# Swapping side chains on a minibinder for a cyclin

The target is a cyclin from Rhodosorus marinus, possibly just one domain of it.

Target sequence: MDNLERYDSPAGSFDSDFDTDDGANSLTGYTLKKAISREMETFCCMNDDLESGYHCQGDFEVFSTGKTSTLPLKRFVERMMKYLSCSNSAYVVAFCYIHRIMEHQKDLRICTQNSENLLFAATVTAVKYLEDRVHTNAFYAKVGGLSGYMEMNRLEAQFLKLMNFDLAVSSEEYRTMESYLSGVGAKELK

Starting binder: MKKLEKLTPEEKKELLKKLKQQIAIVYKIFFSANDVDPEDPETIKIFYEIIEDLLKKMEEILK

Here is the predicted structure of the unmutated complex.
């Protein structure tokens, strides 16, 4: 919480109260962590059998880590959420962005090799769009496990291109995604 | 697939407003953290390429 009194819903941009600091139980960090992890893992499960792919080339190539890591995506999500110290609305907006990319770029696939960097780029972009106070790209690179601010710069540039530089999220889009993520997070009680 | 030549003046005005907002977004995202290194030509090149692309679109609308 970098001194910002409020974070607006991107669609609200004027007077959004959806993600105030006292919203701890509506879409809690715990539920949100579970929802983020589940959604990204679902994409990876669908696409990882893959090798035949496009997913590591073309427009998503910059997000590829080159590793076939065995570390759970859940660990990355925990680290990201712990150290970014941003509002829950930033994560909801980040998922609005990811879903738009999936809808617009149907030949691009989220898989284990690109999921962490794509999620991180979406989240940092949402943070910078929504919040008045942000950290340096050197800081973000450290949180995201990137090699340095130059890698963060490249992720941002490509992410903006994939979004066609359109970062506004309507109140309706935001609420739909928030409800969806709440349902995914609550469903993960096993 | 809409061609610029077929747009009404009001539609052109709306497109220009949208492009202005997109340019503002690039500036906000890329420079909001005050970590653009003026000695890093790759960072400056990335920014230039993005802004140049958007300015070209704006130029096409203004003719």

Every structure and outcome here comes from computer prediction, and none from a laboratory measurement.

The 63-residue binder meets the target with two helices and the loop between them. From the first helix, Ile25, Val26 and Ile29 cover a largely hydrophobic target patch formed by Tyr129, Leu160, Phe165 and Leu167. The loop lies near target Asn137 and Tyr149, while the second helix runs past Asn153, Arg154 and Ala157.

Residues numbered above 100 always belong to the target, and all swaps are in the binder. Each candidate is made from and compared with the reference, the best design so far.

## Candidate 1

Q: Binder Ile29 packs against target Lys128, Tyr129, Leu160 and Leu167, while Leu54 only grazes Phe165. How does Ile29Val/Leu54Gln fare?

A: It ranks lower, and no reliable pose emerges. Valine may underfill the hydrophobic patch, though the polar glutamine could also contribute.

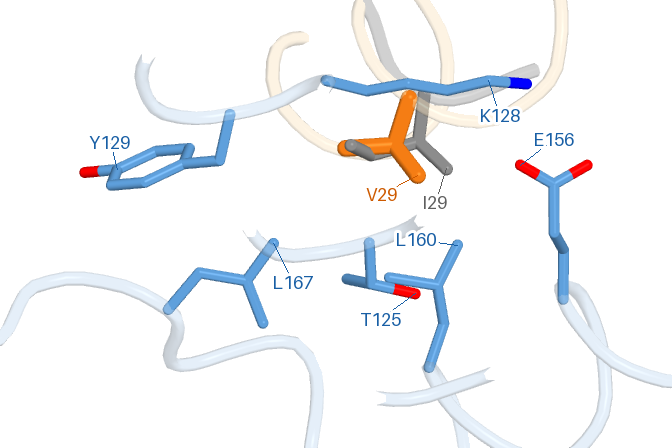
Ile29Val near target Lys128, Tyr129, Leu160 and Leu167, with the old side chain gray, the new one orange and target residues blue. Dashes in these pictures mark polar contacts in a single prediction; the text follows the consensus of the predictions, so the two can differ.

## Candidate 2

Q: Binder Ile25 rests on target Tyr129 and Leu167, Ile29 shares that patch, and Ser32 brushes Lys128 and Val134. What does Ile25Arg/Ile29Leu/Ser32Val do?

A: Predicted affinity is far lower, and the binder's placement is uncertain. A long, charged arginine plausibly suits this greasy surface poorly, but its effect is not isolated.

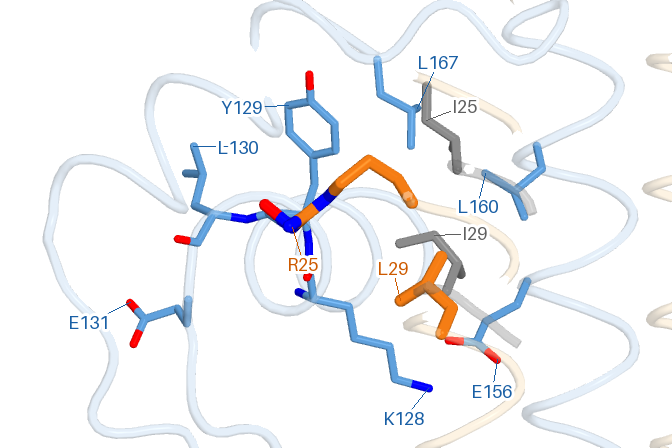
Ile25Arg and Ile29Leu beside target Tyr129, Leu160 and Leu167.

## Candidate 3

Q: In the binder's loop, Asp35 contacts target Thr136 and hydrogen-bonds to the Asn137 backbone. What follows from Asp35Phe?

A: The candidate ranks lower and lacks a dependable pose. Phenylalanine's side chain cannot make that hydrogen bond, which probably helps secure the loop.

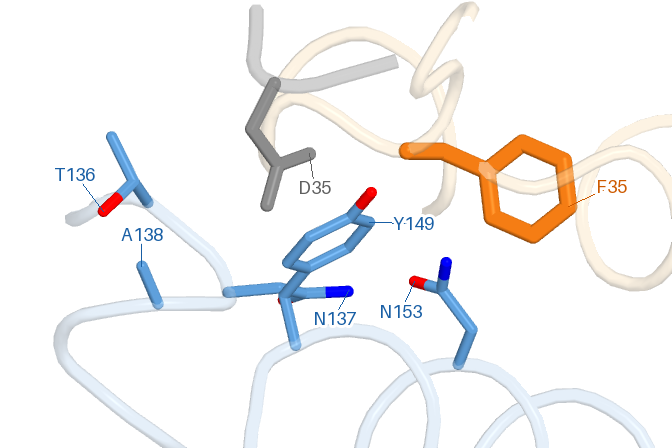
Asp35Phe laid onto the reference's pose, near target Thr136 and Asn137.

## Candidate 4

Q: Binder Gln22 hydrogen-bonds to the backbone of target Asn164 and lies against Phe165. Lys18 has no steady partner, and Leu54 skims Phe165. Where does Lys18Arg/Gln22Leu/Leu54Met rank?

A: It ranks lower, with no trustworthy model of the complex. Losing glutamine's hydrogen-bonding amide is one possible cause among the three swaps.

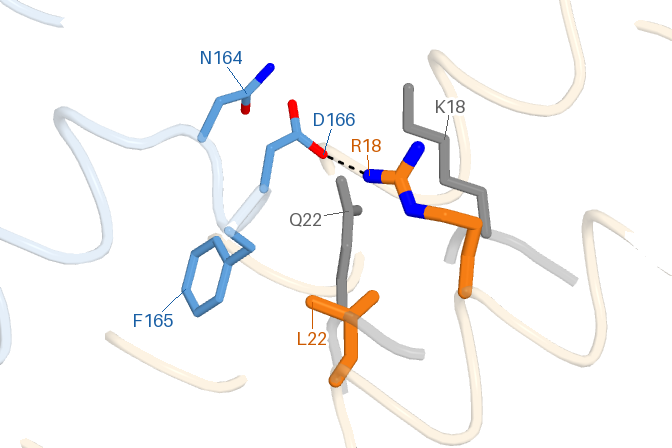
Lys18Arg and Gln22Leu near target Asn164, Phe165 and Asp166.

## Candidate 5

Q: Binder Ile29 occupies the hydrophobic patch, and Thr43 hydrogen-bonds to target Asn153. What happens with Ile29His/Thr43Phe?

A: Predicted affinity is lower, and the pose is unresolved. Histidine brings polarity to the patch, while phenylalanine replaces a small hydroxyl-bearing side chain with a bulky ring; either could interfere.

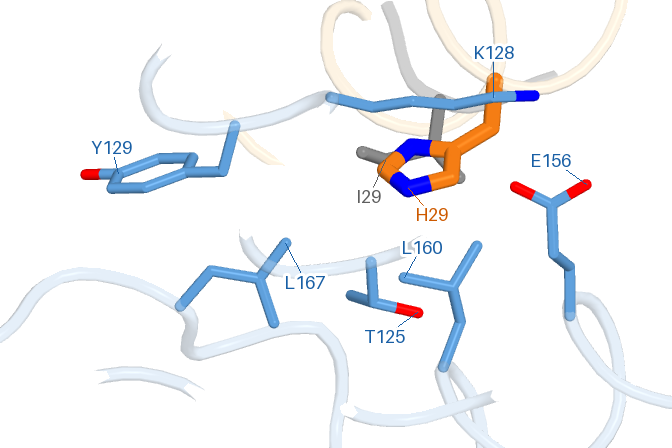
Ile29His among target Lys128, Tyr129, Leu160 and Leu167.

## Candidate 6

Q: Binder Val26 packs on target Phe165, Ala33 lightly meets Lys128 and the stretch from Val134 to Asn137, and Thr43 bonds to Asn153. How does Val26Leu/Ala33Glu/Thr43His compare?

A: This one ranks lower. All three side chains grow, so crowding is conceivable, but the pose is too uncertain to show it.

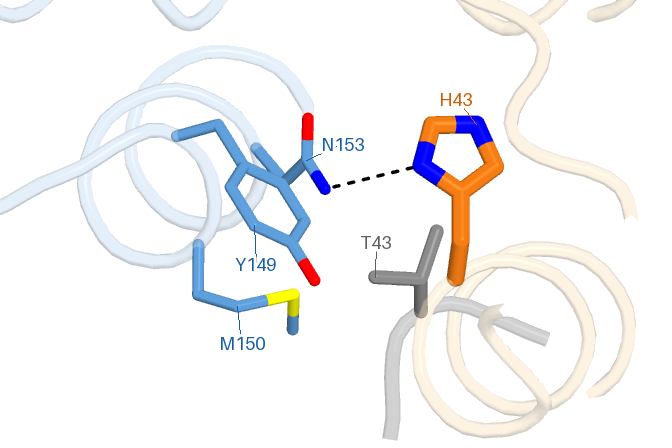
Thr43His near target Tyr149, Met150 and Asn153.

## Candidate 7

Q: Binder Lys18 makes no lasting contact with the target. What is the effect of Lys18Phe?

A: Predicted affinity is lower, and no clear pose forms. The contacts do not explain this, although removing a positive charge near target Asp166 might matter.

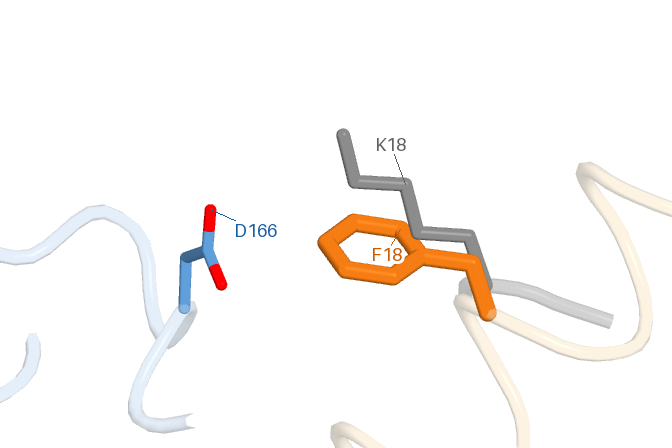
Lys18Phe and target Asp166.

## Candidate 8

Q: Binder Ala33 grazes the target loop around His135, while Glu42 touches Met150 and forms a salt bridge with Arg154. What comes of Ala33Leu/Glu42Lys?

A: The pair ranks lower, without a credible placement. Lysine would turn attraction to Arg154 into repulsion, and leucine's share is unknown.

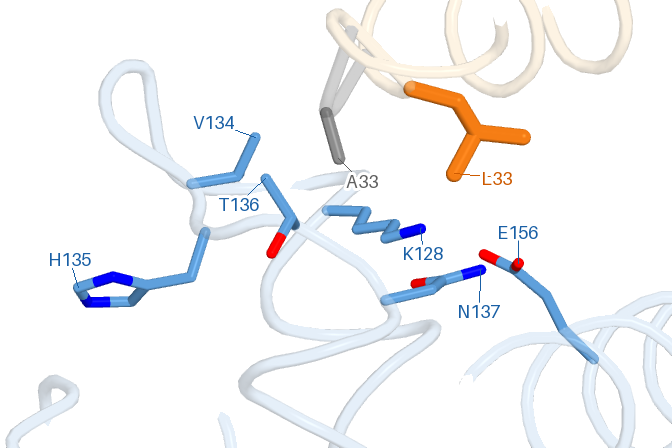
Ala33Leu beside target Lys128, Val134, His135, Thr136 and Asn137.

## Candidate 9

Q: Binder Ile29 sits in the hydrophobic patch, Glu42 pairs with target Arg154, and Thr43 bonds to Asn153. How does Ile29Phe/Glu42Gln/Thr43Ala do?

A: It ranks lower, and its pose cannot be trusted. Added bulk at position 29, the lost charge and the lost hydroxyl are all possible causes.

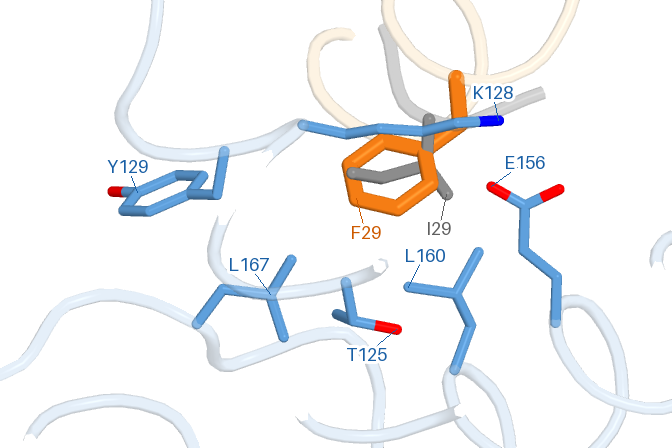
Ile29Phe among target Lys128, Tyr129, Leu160 and Leu167.

## Candidate 10

Q: Binder Lys28 lies along target Tyr129 and hydrogen-bonds to its backbone. What does Lys28Glu change?

A: Predicted affinity is lower, with no settled pose. Glutamate cannot donate a hydrogen bond to a backbone carbonyl as lysine can, and nearby target Glu131 may repel it.

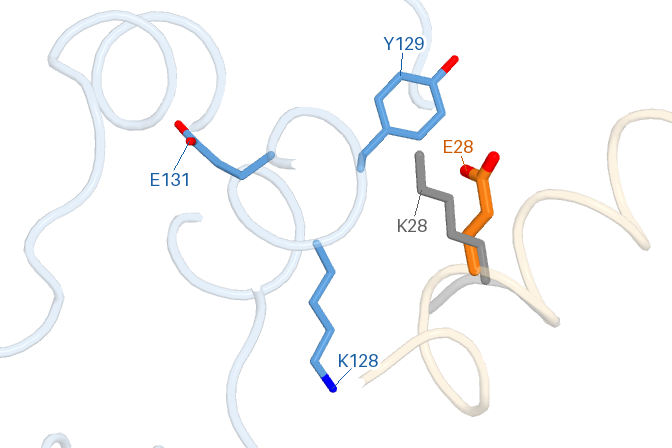
Lys28Glu near target Lys128, Tyr129 and Glu131.

## Candidate 11

Q: Binder Ile46 brushes target Arg154 and Ala157, Leu54 skims Phe165, and Lys57 has no steady contact. Where does Ile46Pro/Leu54Phe/Lys57Ile land?

A: It ranks about level, so the reference stays. Phe54 packs on target Phe165, Pro46 remains marginal and Ile57 finds no partner. Binder Ile50 reaches Lys161, and Thr43 exchanges its Asn153 bond for contact with Tyr149. Gains and losses may cancel, including any strain from proline in a helix.

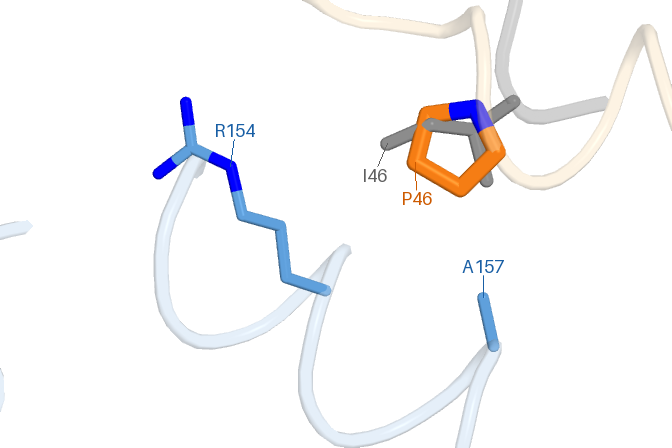
Ile46Pro beside target Arg154 and Ala157.

## Candidate 12

Q: Binder Ile25, Lys28 and Ile29 all touch target Tyr129. What is the result of Ile25Trp/Lys28Phe/Ile29Val?

A: The candidate ranks far lower, and no convincing complex emerges. Two large rings may crowd Tyr129, and phenylalanine cannot keep lysine's hydrogen bond.

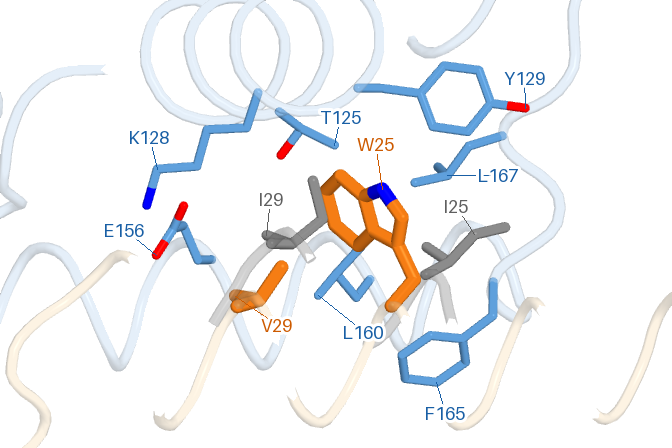
Ile25Trp and Ile29Val near target Tyr129, Leu160, Phe165 and Leu167.

## Candidate 13

Q: Binder Val36 and Glu39, both in the loop, lack steady contacts, while Ile50 packs on target Ala157 and Phe165. How does Val36Asp/Glu39Arg/Ile50Met fare?

A: It ranks higher and becomes the reference. The pose shifts: Arg39 forms a salt bridge with target Glu156 and packs on Asn153, despite lying near positively charged Lys128. Met50 keeps the Phe165 contact, and Asp36 grazes Thr136. Binder Lys18 now pairs with Asp166, although Asp40 loses its bond to Tyr149 and some packing by Lys28 and Ile29 disappears. The new salt bridges plausibly help, but no single swap can be credited.

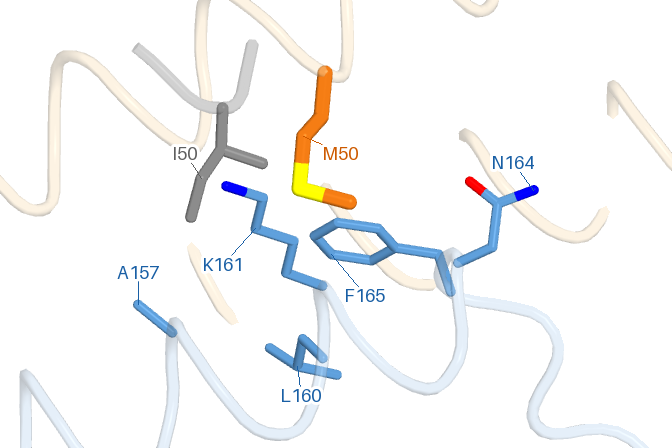
Ile50Met near target Ala157, Leu160, Lys161 and Phe165.

## Candidate 14

Q: In this reference, binder Ala33 has no steady partner and Phe47 packs on target Leu160. What does Ala33Asn/Phe47Tyr do?

A: Predicted affinity is higher, and both swaps carry forward. Tyr47 keeps Leu160, adds Ala157 and hydrogen-bonds to Glu156. Asn33 and its binder neighbour Asn34 bond to the target backbone at Asp132 and Val134, respectively. Tyrosine seems suited to a spot where hydrophobic surface borders an acid, though asparagine may share the credit.

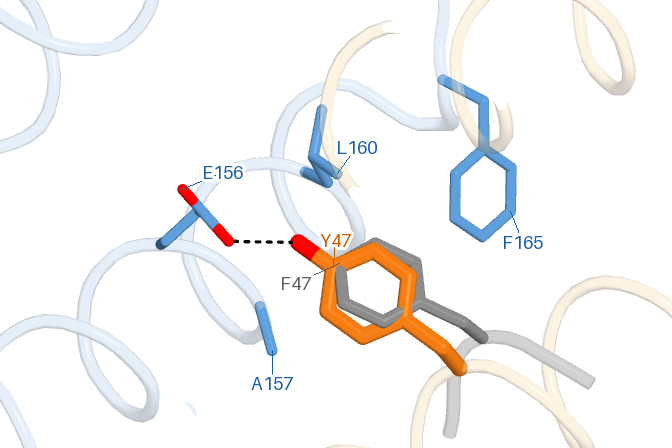
Phe47Tyr among target Glu156, Ala157, Leu160 and Phe165.

## Candidate 15

Q: Binder Val26 packs against target Phe165. What happens with Val26Gly?

A: The candidate ranks higher and takes over as the reference. Gly26 hardly meets Phe165, but binder Tyr47 now packs against it. Arg39 and Ile46 regain contacts with target Asn153 and Ala157, while Lys28 and Ile29 shed some packing. Glycine usually destabilizes helices, yet here the freed space may let the tyrosine settle against the target.

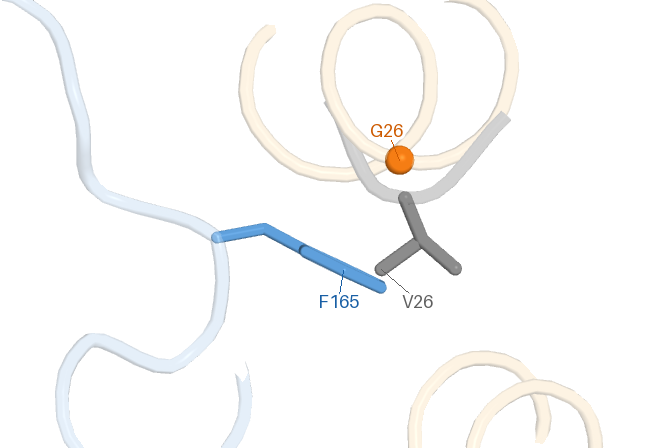
Val26Gly beside target Phe165.

## Candidate 16

Q: Binder Ile25 rests on target Tyr129 and Leu167, Lys28 bonds to the Tyr129 backbone, and Leu54 brushes Asn164 and Phe165. How does Ile25Val/Lys28Thr/Leu54Tyr compare?

A: Predicted affinity is far lower. Val25 keeps the same partners, but Thr28 and Tyr54 have none that last. The pose shifts, and although binder Phe30 gains packing, Asp40 and Tyr47 lose their bonds to target Asn153 and Glu156. Threonine is probably too short to replace lysine, which fits the earlier losses at position 28 without isolating the cause.

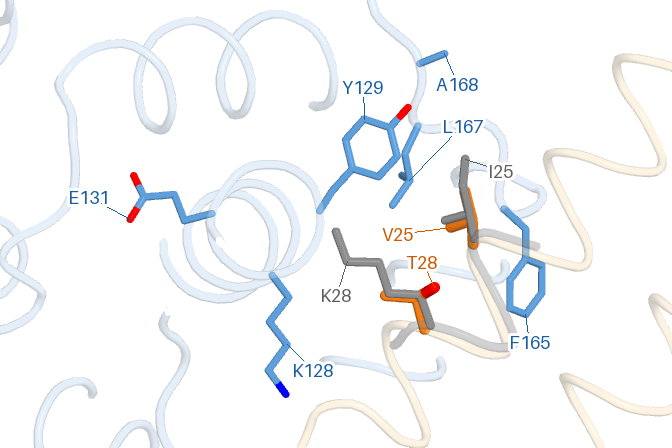
Ile25Val and Lys28Thr near target Tyr129, Glu131 and Leu167.

## Candidate 17

Q: Binder Gln21 grazes target Tyr129 and Ala168, and Ile25 packs on Tyr129 and Leu167. Tyr47 bonds to Glu156 while covering Leu160 and Phe165. Where does Gln21Phe/Ile25Val/Tyr47His rank?

A: It ranks lower. Phe21 packs on Tyr129 and Ala168, and Val25 retains its contacts. His47 touches Ala157, Leu160 and Phe165 but makes no bond to Glu156. That loss may outweigh the added packing.

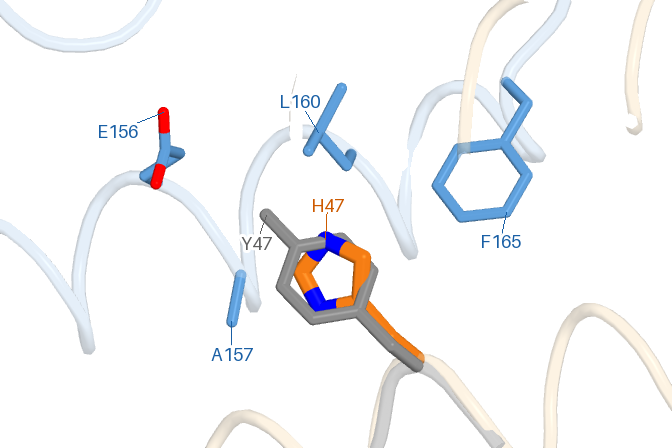
Tyr47His among target Glu156, Ala157, Leu160 and Phe165.

## Candidate 18

Q: Binder Ile25 lies on target Tyr129 and Leu167, and Leu54 skims Asn164 and Phe165. What follows from Ile25Ala/Leu54Ile?

A: Predicted affinity is essentially unchanged, and the reference stays. Both new residues keep their predecessors' contacts. Position 25 apparently tolerates a small side chain, suggesting that valine's smaller size was not the main trouble in the previous two candidates.

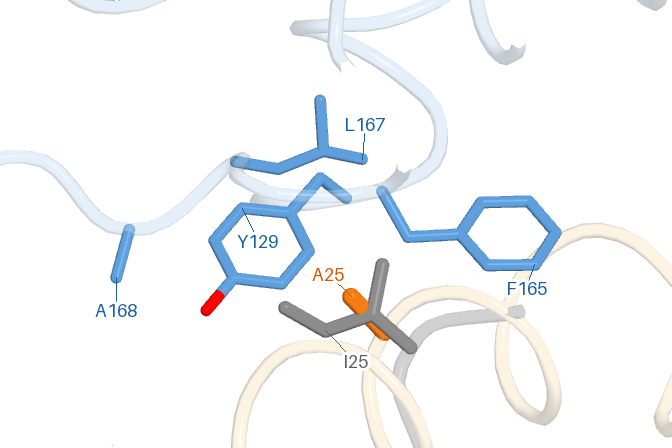
Ile25Ala near target Tyr129, Phe165 and Leu167.

## What this target wants

The best design is candidate 15, which carries Val26Gly/Ala33Asn/Val36Asp/Glu39Arg/Phe47Tyr/Ile50Met. It ranks far higher than the start, and its interface is predicted with confidence.

Final binder: MKKLEKLTPEEKKELLKKLKQQIAIGYKIFFSNNDDDPRDPETIKIYYEMIEDLLKKMEEILK

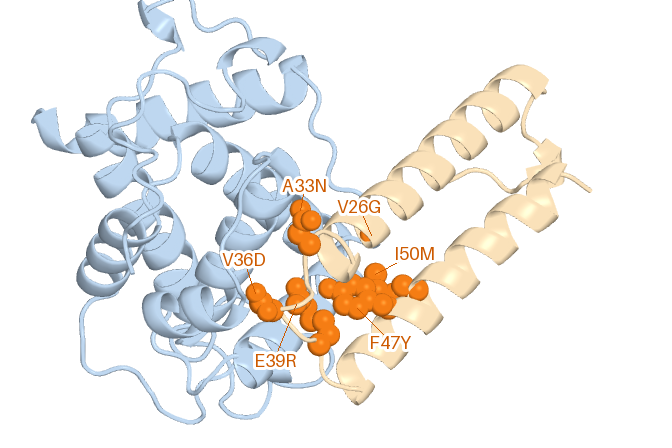
The final complex, with the target pale blue, the binder pale orange and side chains that differ from the start as orange spheres.

The predictions favor a hydrophobic centre over target Tyr129, Leu160, Phe165 and Leu167. The binder supplies it with a small or medium aliphatic residue at 25, isoleucine at 29, and Tyr47, Met50 and Ile51. Glycine at 26 appears to leave room for Tyr47, whose hydroxyl also reaches target Glu156.

Around that centre, they favor matched charges: binder Lys18 with target Asp166, Arg39 with Glu156, and Glu42 with Arg154. Polar side chains add hydrogen bonds, from binder Gln22, Lys28 and Asp37 to the target backbone and from Asp40 to Asn153.

The predictions argue against reversing the charge at 28 and, in the starting pose, against phenylalanine at 18 or 35. With less certainty, because the swaps came in groups, they also disfavor bulky or charged residues at 25, replacing Ile29, removing the acid at 42 and giving up Tyr47's bond to target Glu156.